User: The target is endoribonuclease YbeY from Profftella.

Target sequence: MLLSNHKKSLLLFVQYEDSRLKKFFPYALLKYWVKVALCSSAILTIRFVDIIEGQKLNYNYRKKKYATNILTFVYSKKNKPIHADIVLCVDVLQFEVKKYKKIIEEHVAHLIIHGILHAQGYCHKTTIEANKMKKNEIRLLKILNISNPYNNH

Starting minibinder: DDDDEQLELLKKAIGLYVGPVRDKKTGKTNNIYLKLEPKKPLTLSDIRKYKKFRKENADKSDKEFLKRIRKFAKENGFKVTPPKVKA

Computed backbone of the complex, before any changes:
Amino acid sequence: MLLSNHKKSLLLFVQYEDSRLKKFFPYALLKYWVKVALCSSAILTIRFVDIIEGQKLNYNYRKKKYATNILTFVYSKKNKPIHADIVLCVDVLQFEVKKYKKIIEEHVAHLIIHGILHAQGYCHKTTIEANKMKKNEIRLLKILNISNPYNNH
Amino acid sequence: DDDDEQLELLKKAIGLYVGPVRDKKTGKTNNIYLKLEPKKPLTLSDIRKYKKFRKENADKSDKEFLKRIRKFAKENGFKVTPPKVKA
Repeated sequence: MLLSNHKKSLLLFVQYEDSRLKKFFPYALLKYWVKVALCSSAILTIRFVDIIEGQKLNYNYRKKKYATNILTFVYSKKNKPIHADIVLCVDVLQFEVKKYKKIIEEHVAHLIIHGILHAQGYCHKTTIEANKMKKNEIRLLKILNISNPYNNH
Repeated sequence: DDDDEQLELLKKAIGLYVGPVRDKKTGKTNNIYLKLEPKKPLTLSDIRKYKKFRKENADKSDKEFLKRIRKFAKENGFKVTPPKVKA
């Protein structure tokens, strides 16, 4: 079957290495969020991991001795189909929702959008870059009927 | 089935290998994230060779796995592309 050059396609794989949040984030919901955030064809894996794997990954790739909430591994280059892996650390997510009194569904939606934006070439190393990325996160979350996560600053 | 998912992924992305491998026997995971880009269209034989390679090397350290996957890529016509990592 021939695919049109104008057709946008998504291959999404979800790995529940840590399954504690599986009932909150079934495949269909994650696919919907990813589709809202994507601007081009993509091959993506979303992987939920525990703190042990999260710490190991953050050390191996960023030389940080702690686990972070999300890591995005980007293989694609600008102007190419998106190819990335998004890794979410369940323990850190649960800690953050408790600490900042967030809703787990909204927090994970925000972080997945954050990872997708990284996969599309956004960054936040400078103030200008951070503000641009933040504006796009807020816009995409609004499409999902999720309030601006930065208002609780 | 994981095999069918990997085959479908390779057909559409050509050269895609994404994420760590967990050794089902020991539970150990190598933490190597990289892409294998084929230099010519993949065949079923290529996919079977890669699956065998992954199984045979699931217990290797990250350093040893990286060395072996680079050798596998050279011998089988793949370019190795490391990721950019973002938090």

Reply: All structures and binding effects discussed here are computed, and none has been measured.

User: What do P20H, N31E and K35L do to the starting binder?

Reply: Computed binding stays level, so the start remains the reference. The binder's E31 gains a salt bridge to target K56, but sits near the like-charged E53 and loses the backbone hydrogen bond to Y61. H20 gives up packing on target R47, while L35 still rests on Y75. Gains and losses may cancel.

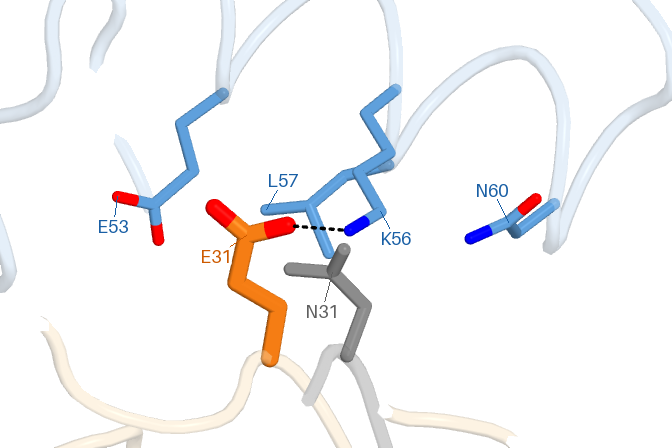
N31E beside target E53, K56, L57 and N60, with the old side chain gray, the new one orange and target residues blue. Only one of the repeated predictions is pictured each time, with dashes for its possible hydrogen bonds; the text counts only contacts that most of the models share.

User: And I32V with P83Y?

Reply: The prediction is about even, and neither is kept. The binder adopts a different pose, in which neither new residue makes steady contact. Its loop residue P83 had packed on target F73 and Y75.

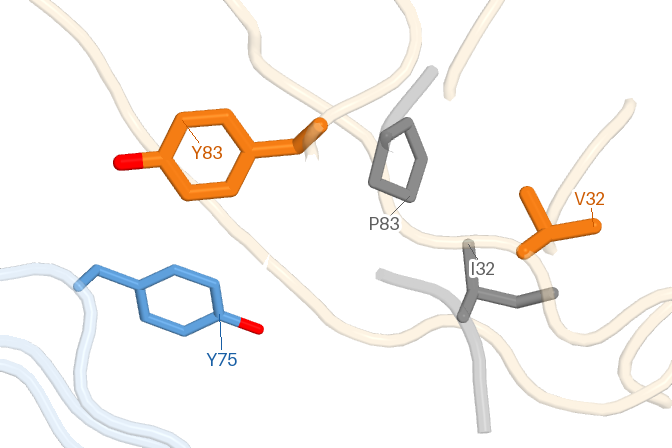
P83Y and I32V near target Y75, with the old binder laid onto the new pose.

User: What about L16M, L34K, P83A and A87V?

Reply: This mutant comes out behind in the prediction, with no reliable pose to inspect. It alters the binder's P83 and terminal A87, which nestles against target R62 and hydrogen-bonds through its backbone to H114, H118 and H124. Disturbing either could matter, but no single change can be blamed.

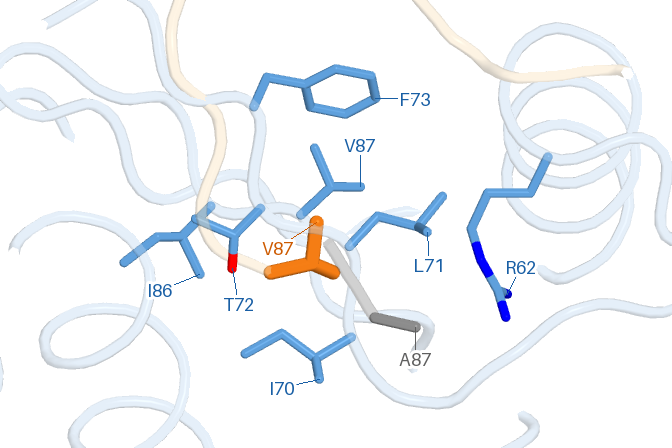
A87V laid onto the reference pose, near target R62, I70, L71, T72 and F73.

User: How do L9R and P83H fare?

Reply: They are predicted to weaken binding greatly, and the pose is again uncertain. In the reference, L9 in the binder's first helix packs on target L11 and I43. A charge probably suits that greasy patch poorly, though P83H may contribute.

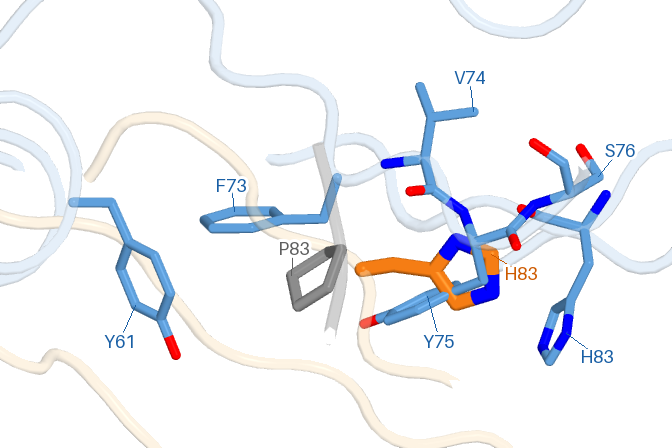
P83H laid onto the reference pose, near target Y61, F73, V74 and Y75.

User: What happens with E5K and K86Y?

Reply: Computed binding goes up, making this the reference. Binder Y86 keeps the backbone pairing with target T72 and the packing on H118, and adds packing on V74, although A87 loses its bond to H124. Position 5 has no steady contact either way, so the broad tyrosine ring is the likelier cause.

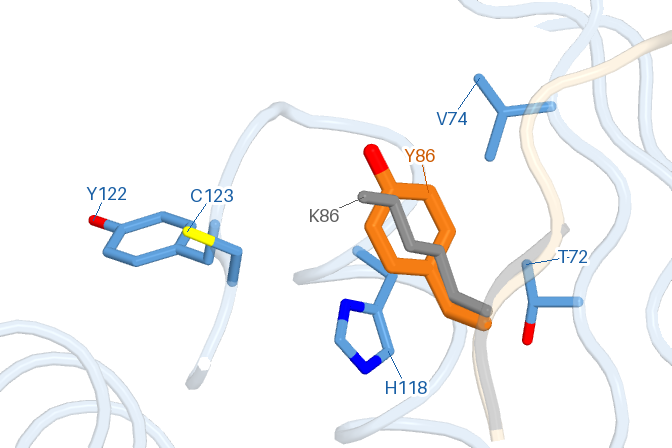
K86Y beside target T72, V74 and H118.

User: And Y17R with N31T?

Reply: The pair comes out ahead in the prediction and is carried forward. On the binder's first strand, R17 packs on target Y75 and H83 as the tyrosine did, but adds a salt bridge to D85, which plausibly explains the gain. T31 stays against target K56 and L57 while leaving E53.

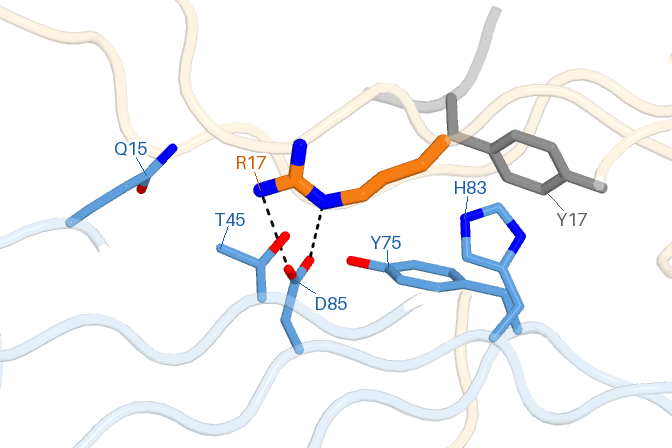
Y17R beside target Y75, H83 and D85.

User: What about K5D, L16M, V21E and K35V?

Reply: Together they are predicted to strengthen binding, and all join the reference. Binder D5 forms a salt bridge with target K7. V35 still packs on target Y75, without the lysine's hydrogen bond, while M16 and E21 make no steady contact. Elsewhere, binder R17 gains a hydrogen bond to target T45 and I14 meets K77, as some other contacts lapse. The credit cannot be divided.

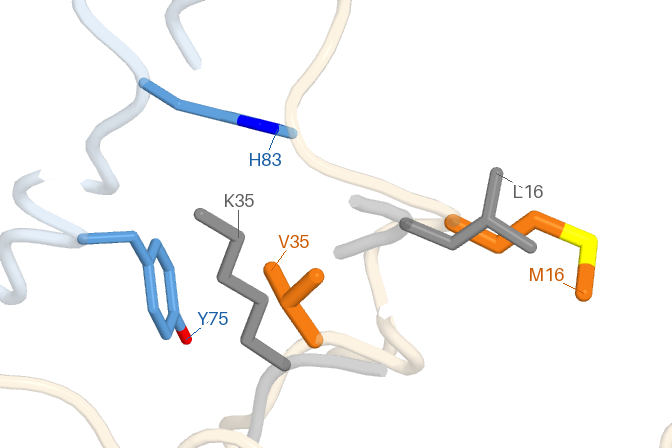
K35V and L16M, with target Y75 and H83.

User: What do Q6M and L34G do?

Reply: Predicted binding hardly moves, so the reference stands. Binder position 6 trades packing on target L11 for a light brush with L10, and position 34 loses its backbone hydrogen bond to Y75. Binder Y33 picks up target V87, perhaps compensating.

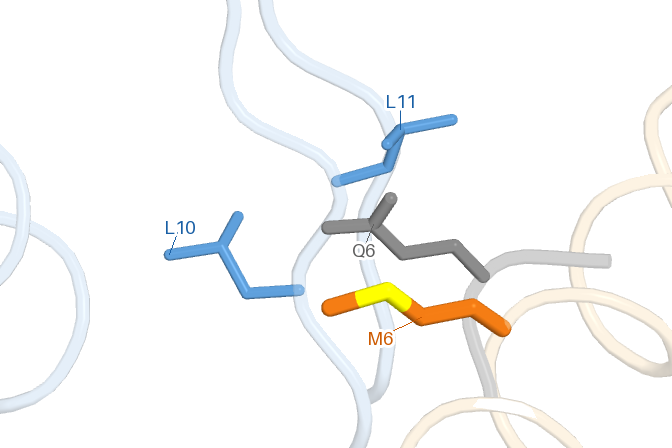
Q6M beside target L10 and L11.

User: And A13Q with D62W?

Reply: Computed binding drops sharply. Binder W62 packs on target N60 and Y61 but forfeits the salt bridge to K56. A13 lay close to target I43, K80 and P81, and glutamine may be too large there: binder L9 loses target S9 and L11, and K12 loses P81.

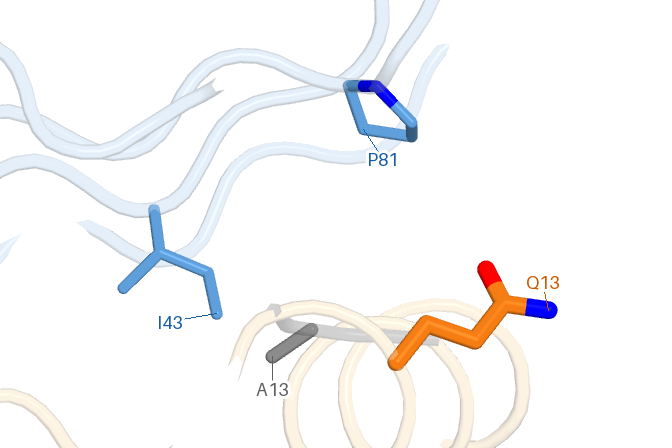
A13Q near target I43 and P81.

User: How about R17H and Y33P?

Reply: This mutant falls far behind in the prediction, and its pose shifts. Binder H17 hydrogen-bonds to target D85 but loses the salt bridge and the hold on T45. P33 still touches target L57, Y61 and F73, but loses D85 and the backbone bond to Y61, which may reflect proline's missing amide hydrogen. Binder L9 also leaves its patch.

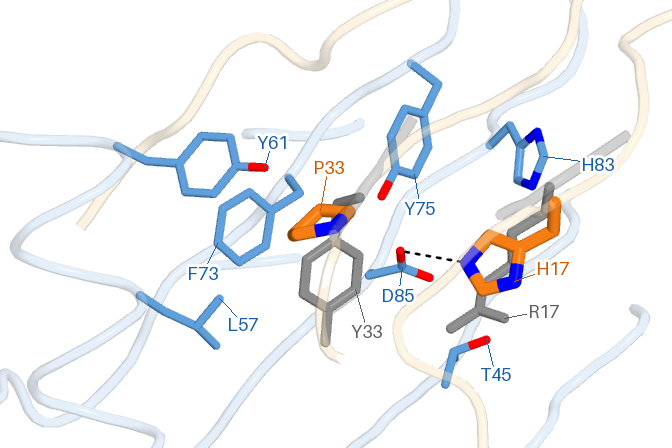
Y33P and R17H among target T45, L57, Y61, F73, Y75 and D85.

User: What comes of E37L and P82G?

Reply: They are predicted to weaken binding. Leucine cannot replace binder E37's salt bridge to target K77, and R17 slips off target T45. Binder P82 only grazed target Y75, but glycine could loosen the loop leading into the terminal strand.

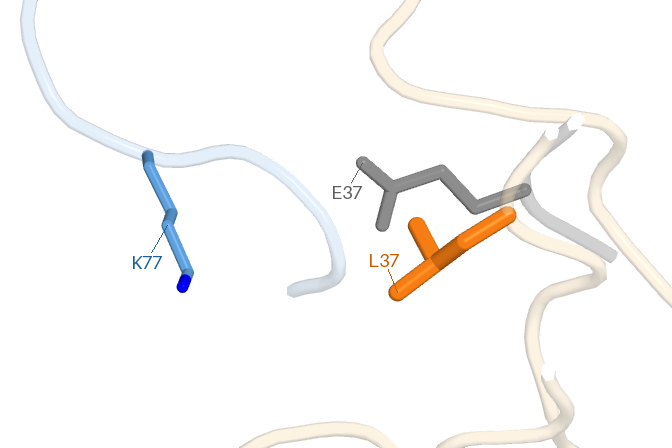
E37L near target K77.

User: And R22K with V85M?

Reply: Computed binding goes down, and the contacts say little about why. Binder K22 keeps the salt bridge to target E17, and M85 packs on Y61, R62 and F73 as valine did. Binder R17 does lose its hydrogen bond to target T45, and the longer methionine may fit less neatly.

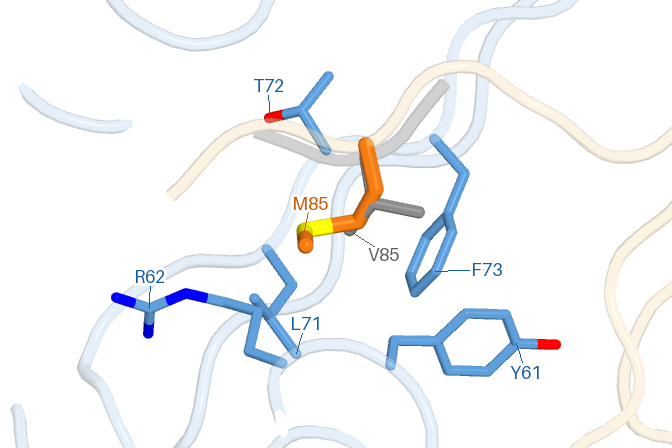
V85M beside target Y61, R62 and F73.

User: What about K12S and R17P?

Reply: The pair comes out behind in the prediction. Binder S12 gains hydrogen bonds to target K77 and H83, but P17 only packs on Y75, giving up T45 and D85. Binder L9 also loses target S9 and L11. The new bonds apparently do not repay these losses.

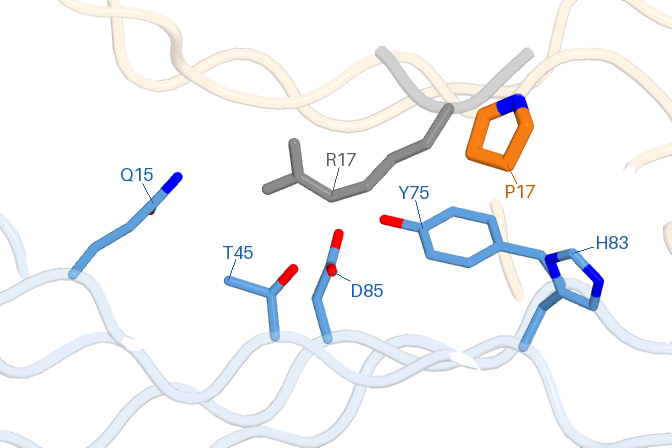
R17P with target T45, Y75 and D85.

User: How do Y33F, L34F, E37Q and K84L fare?

Reply: Predicted binding weakens. Binder F33 preserves the tyrosine's contacts, and L84 still pairs with the backbone of target V74. However, Q37 drops the salt bridge to target K77, F34 loses the backbone bond to Y75, and T31 loses its bond to Y61. These polar losses are plausible causes.

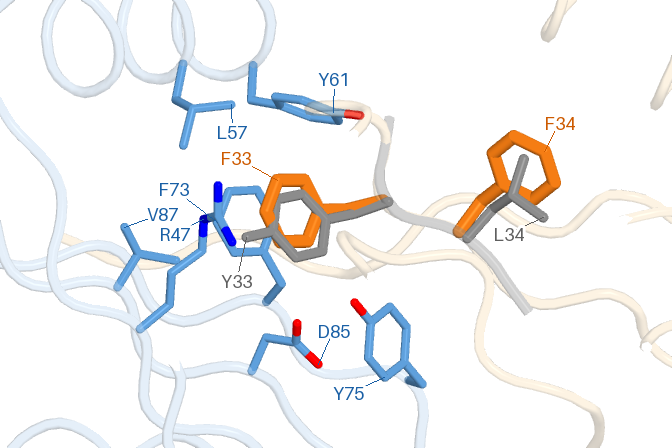
Y33F and L34F among target L57, Y61, F73, Y75, D85 and V87.

User: And Q6M, I14G and L34G?

Reply: This mutant comes out ahead in the prediction and becomes the reference. Q6M and L34G were neutral together, which points to I14G, at least alongside them. Glycine gives up packing on target K77 and H83, but neighbouring binder A13 now packs on H83 and hydrogen-bonds to it through the backbone. Binder L10 gains target I43, and M6 rests on L11. Trimming the loop side chain may let the helix settle closer.

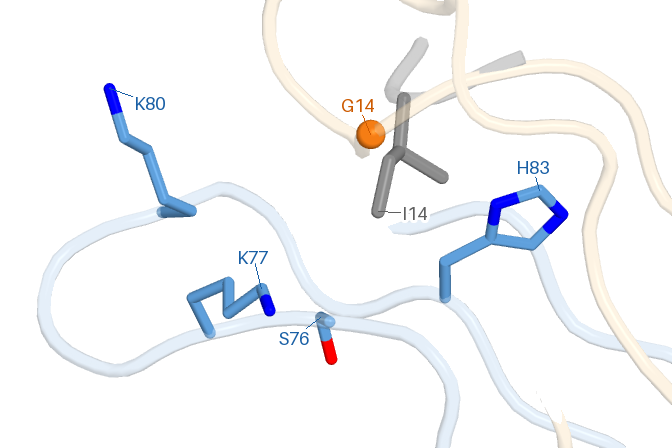
I14G near target S76, K77, K80 and H83.

User: What do K12R, R22E, K84S and V85T do?

Reply: Computed binding is essentially unchanged, and none is kept. Binder R12 still packs on target P81, S84 pairs with the backbone of V74, and T85, shaped much like valine, meets Y61, R62 and F73. E22 swaps the salt bridge to target E17 for packing on Q15, so that bridge seems dispensable here.

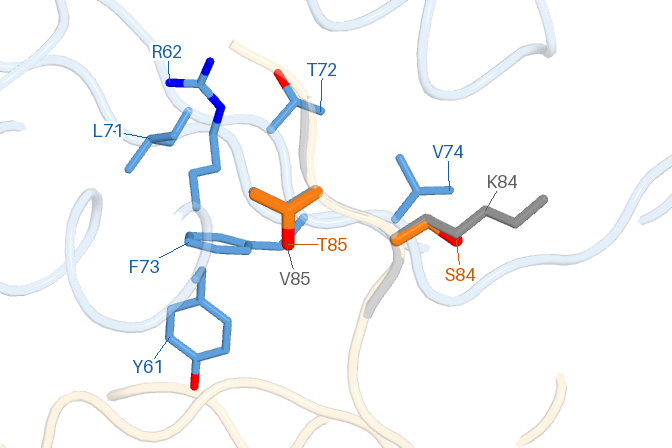
V85T and K84S beside target Y61, R62, F73 and V74.

User: And I32T with Y33G?

Reply: They are predicted to weaken binding severely. Binder position 32 only skims target Y61 either way. G33 keeps the backbone bond to Y61 but loses all packing on L57, Y61, F73, D85 and V87, so the missing ring is the likely cause. Binder L9 and A13 also lose contacts.

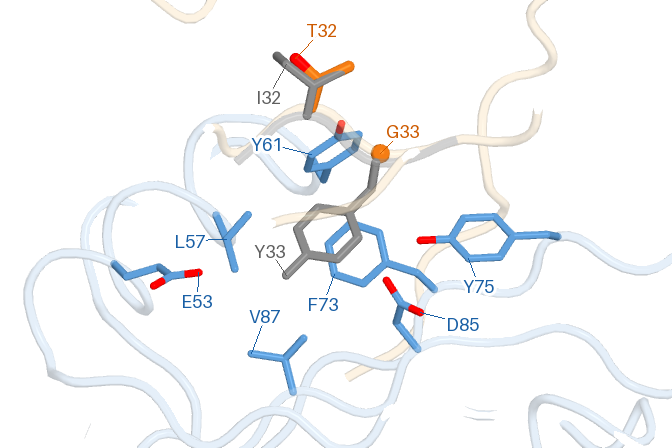
Y33G and I32T among target L57, Y61, F73, D85 and V87.

User: Which design is best overall?

Reply: The current reference, which is far ahead of the start in predicted binding and has a confidently modelled interface. It carries E5D, Q6M, I14G, L16M, Y17R, V21E, N31T, L34G, K35V and K86Y.

Final sequence: DDDDDMLELLKKAGGMRVGPERDKKTGKTNTIYGVLEPKKPLTLSDIRKYKKFRKENADKSDKEFLKRIRKFAKENGFKVTPPKVYA

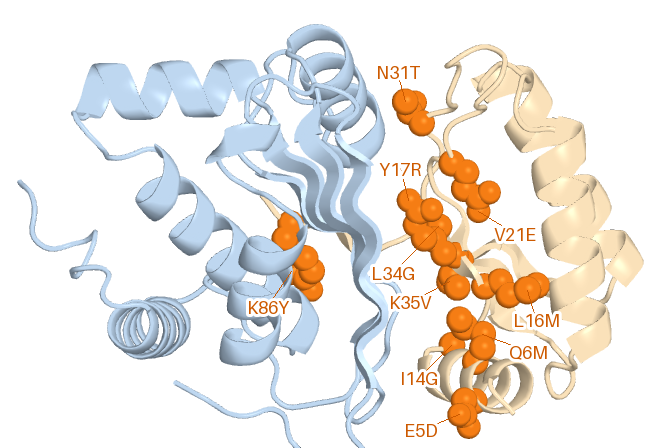
The final complex, with the target pale blue, the binder pale orange and side chains that differ from the start as orange spheres.

User: What does this target want from a binder?

Reply: The predictions favor an aromatic ring at binder position 33, against target L57, Y61, F73 and V87, and arginine at 17, reaching target T45 and D85. They also favor a terminal strand paired with target T72 and V74, with compact valine or threonine at 85 and tyrosine at 86, flanked by P83 and A87.

On the binder's first helix, they favor hydrophobic L9 and L10 over the target's L11 and I43 patch, followed by small residues at 13 and 14 near target H83. Acids at binder 37 and 62 complement target K77 and K56.

Most changes came in groups, so individual causes are inferred. With that caveat, the predictions argue against removing the ring at 33, replacing R17 with histidine or proline, putting a charge at 9, enlarging 13 or 85, and giving up either acid.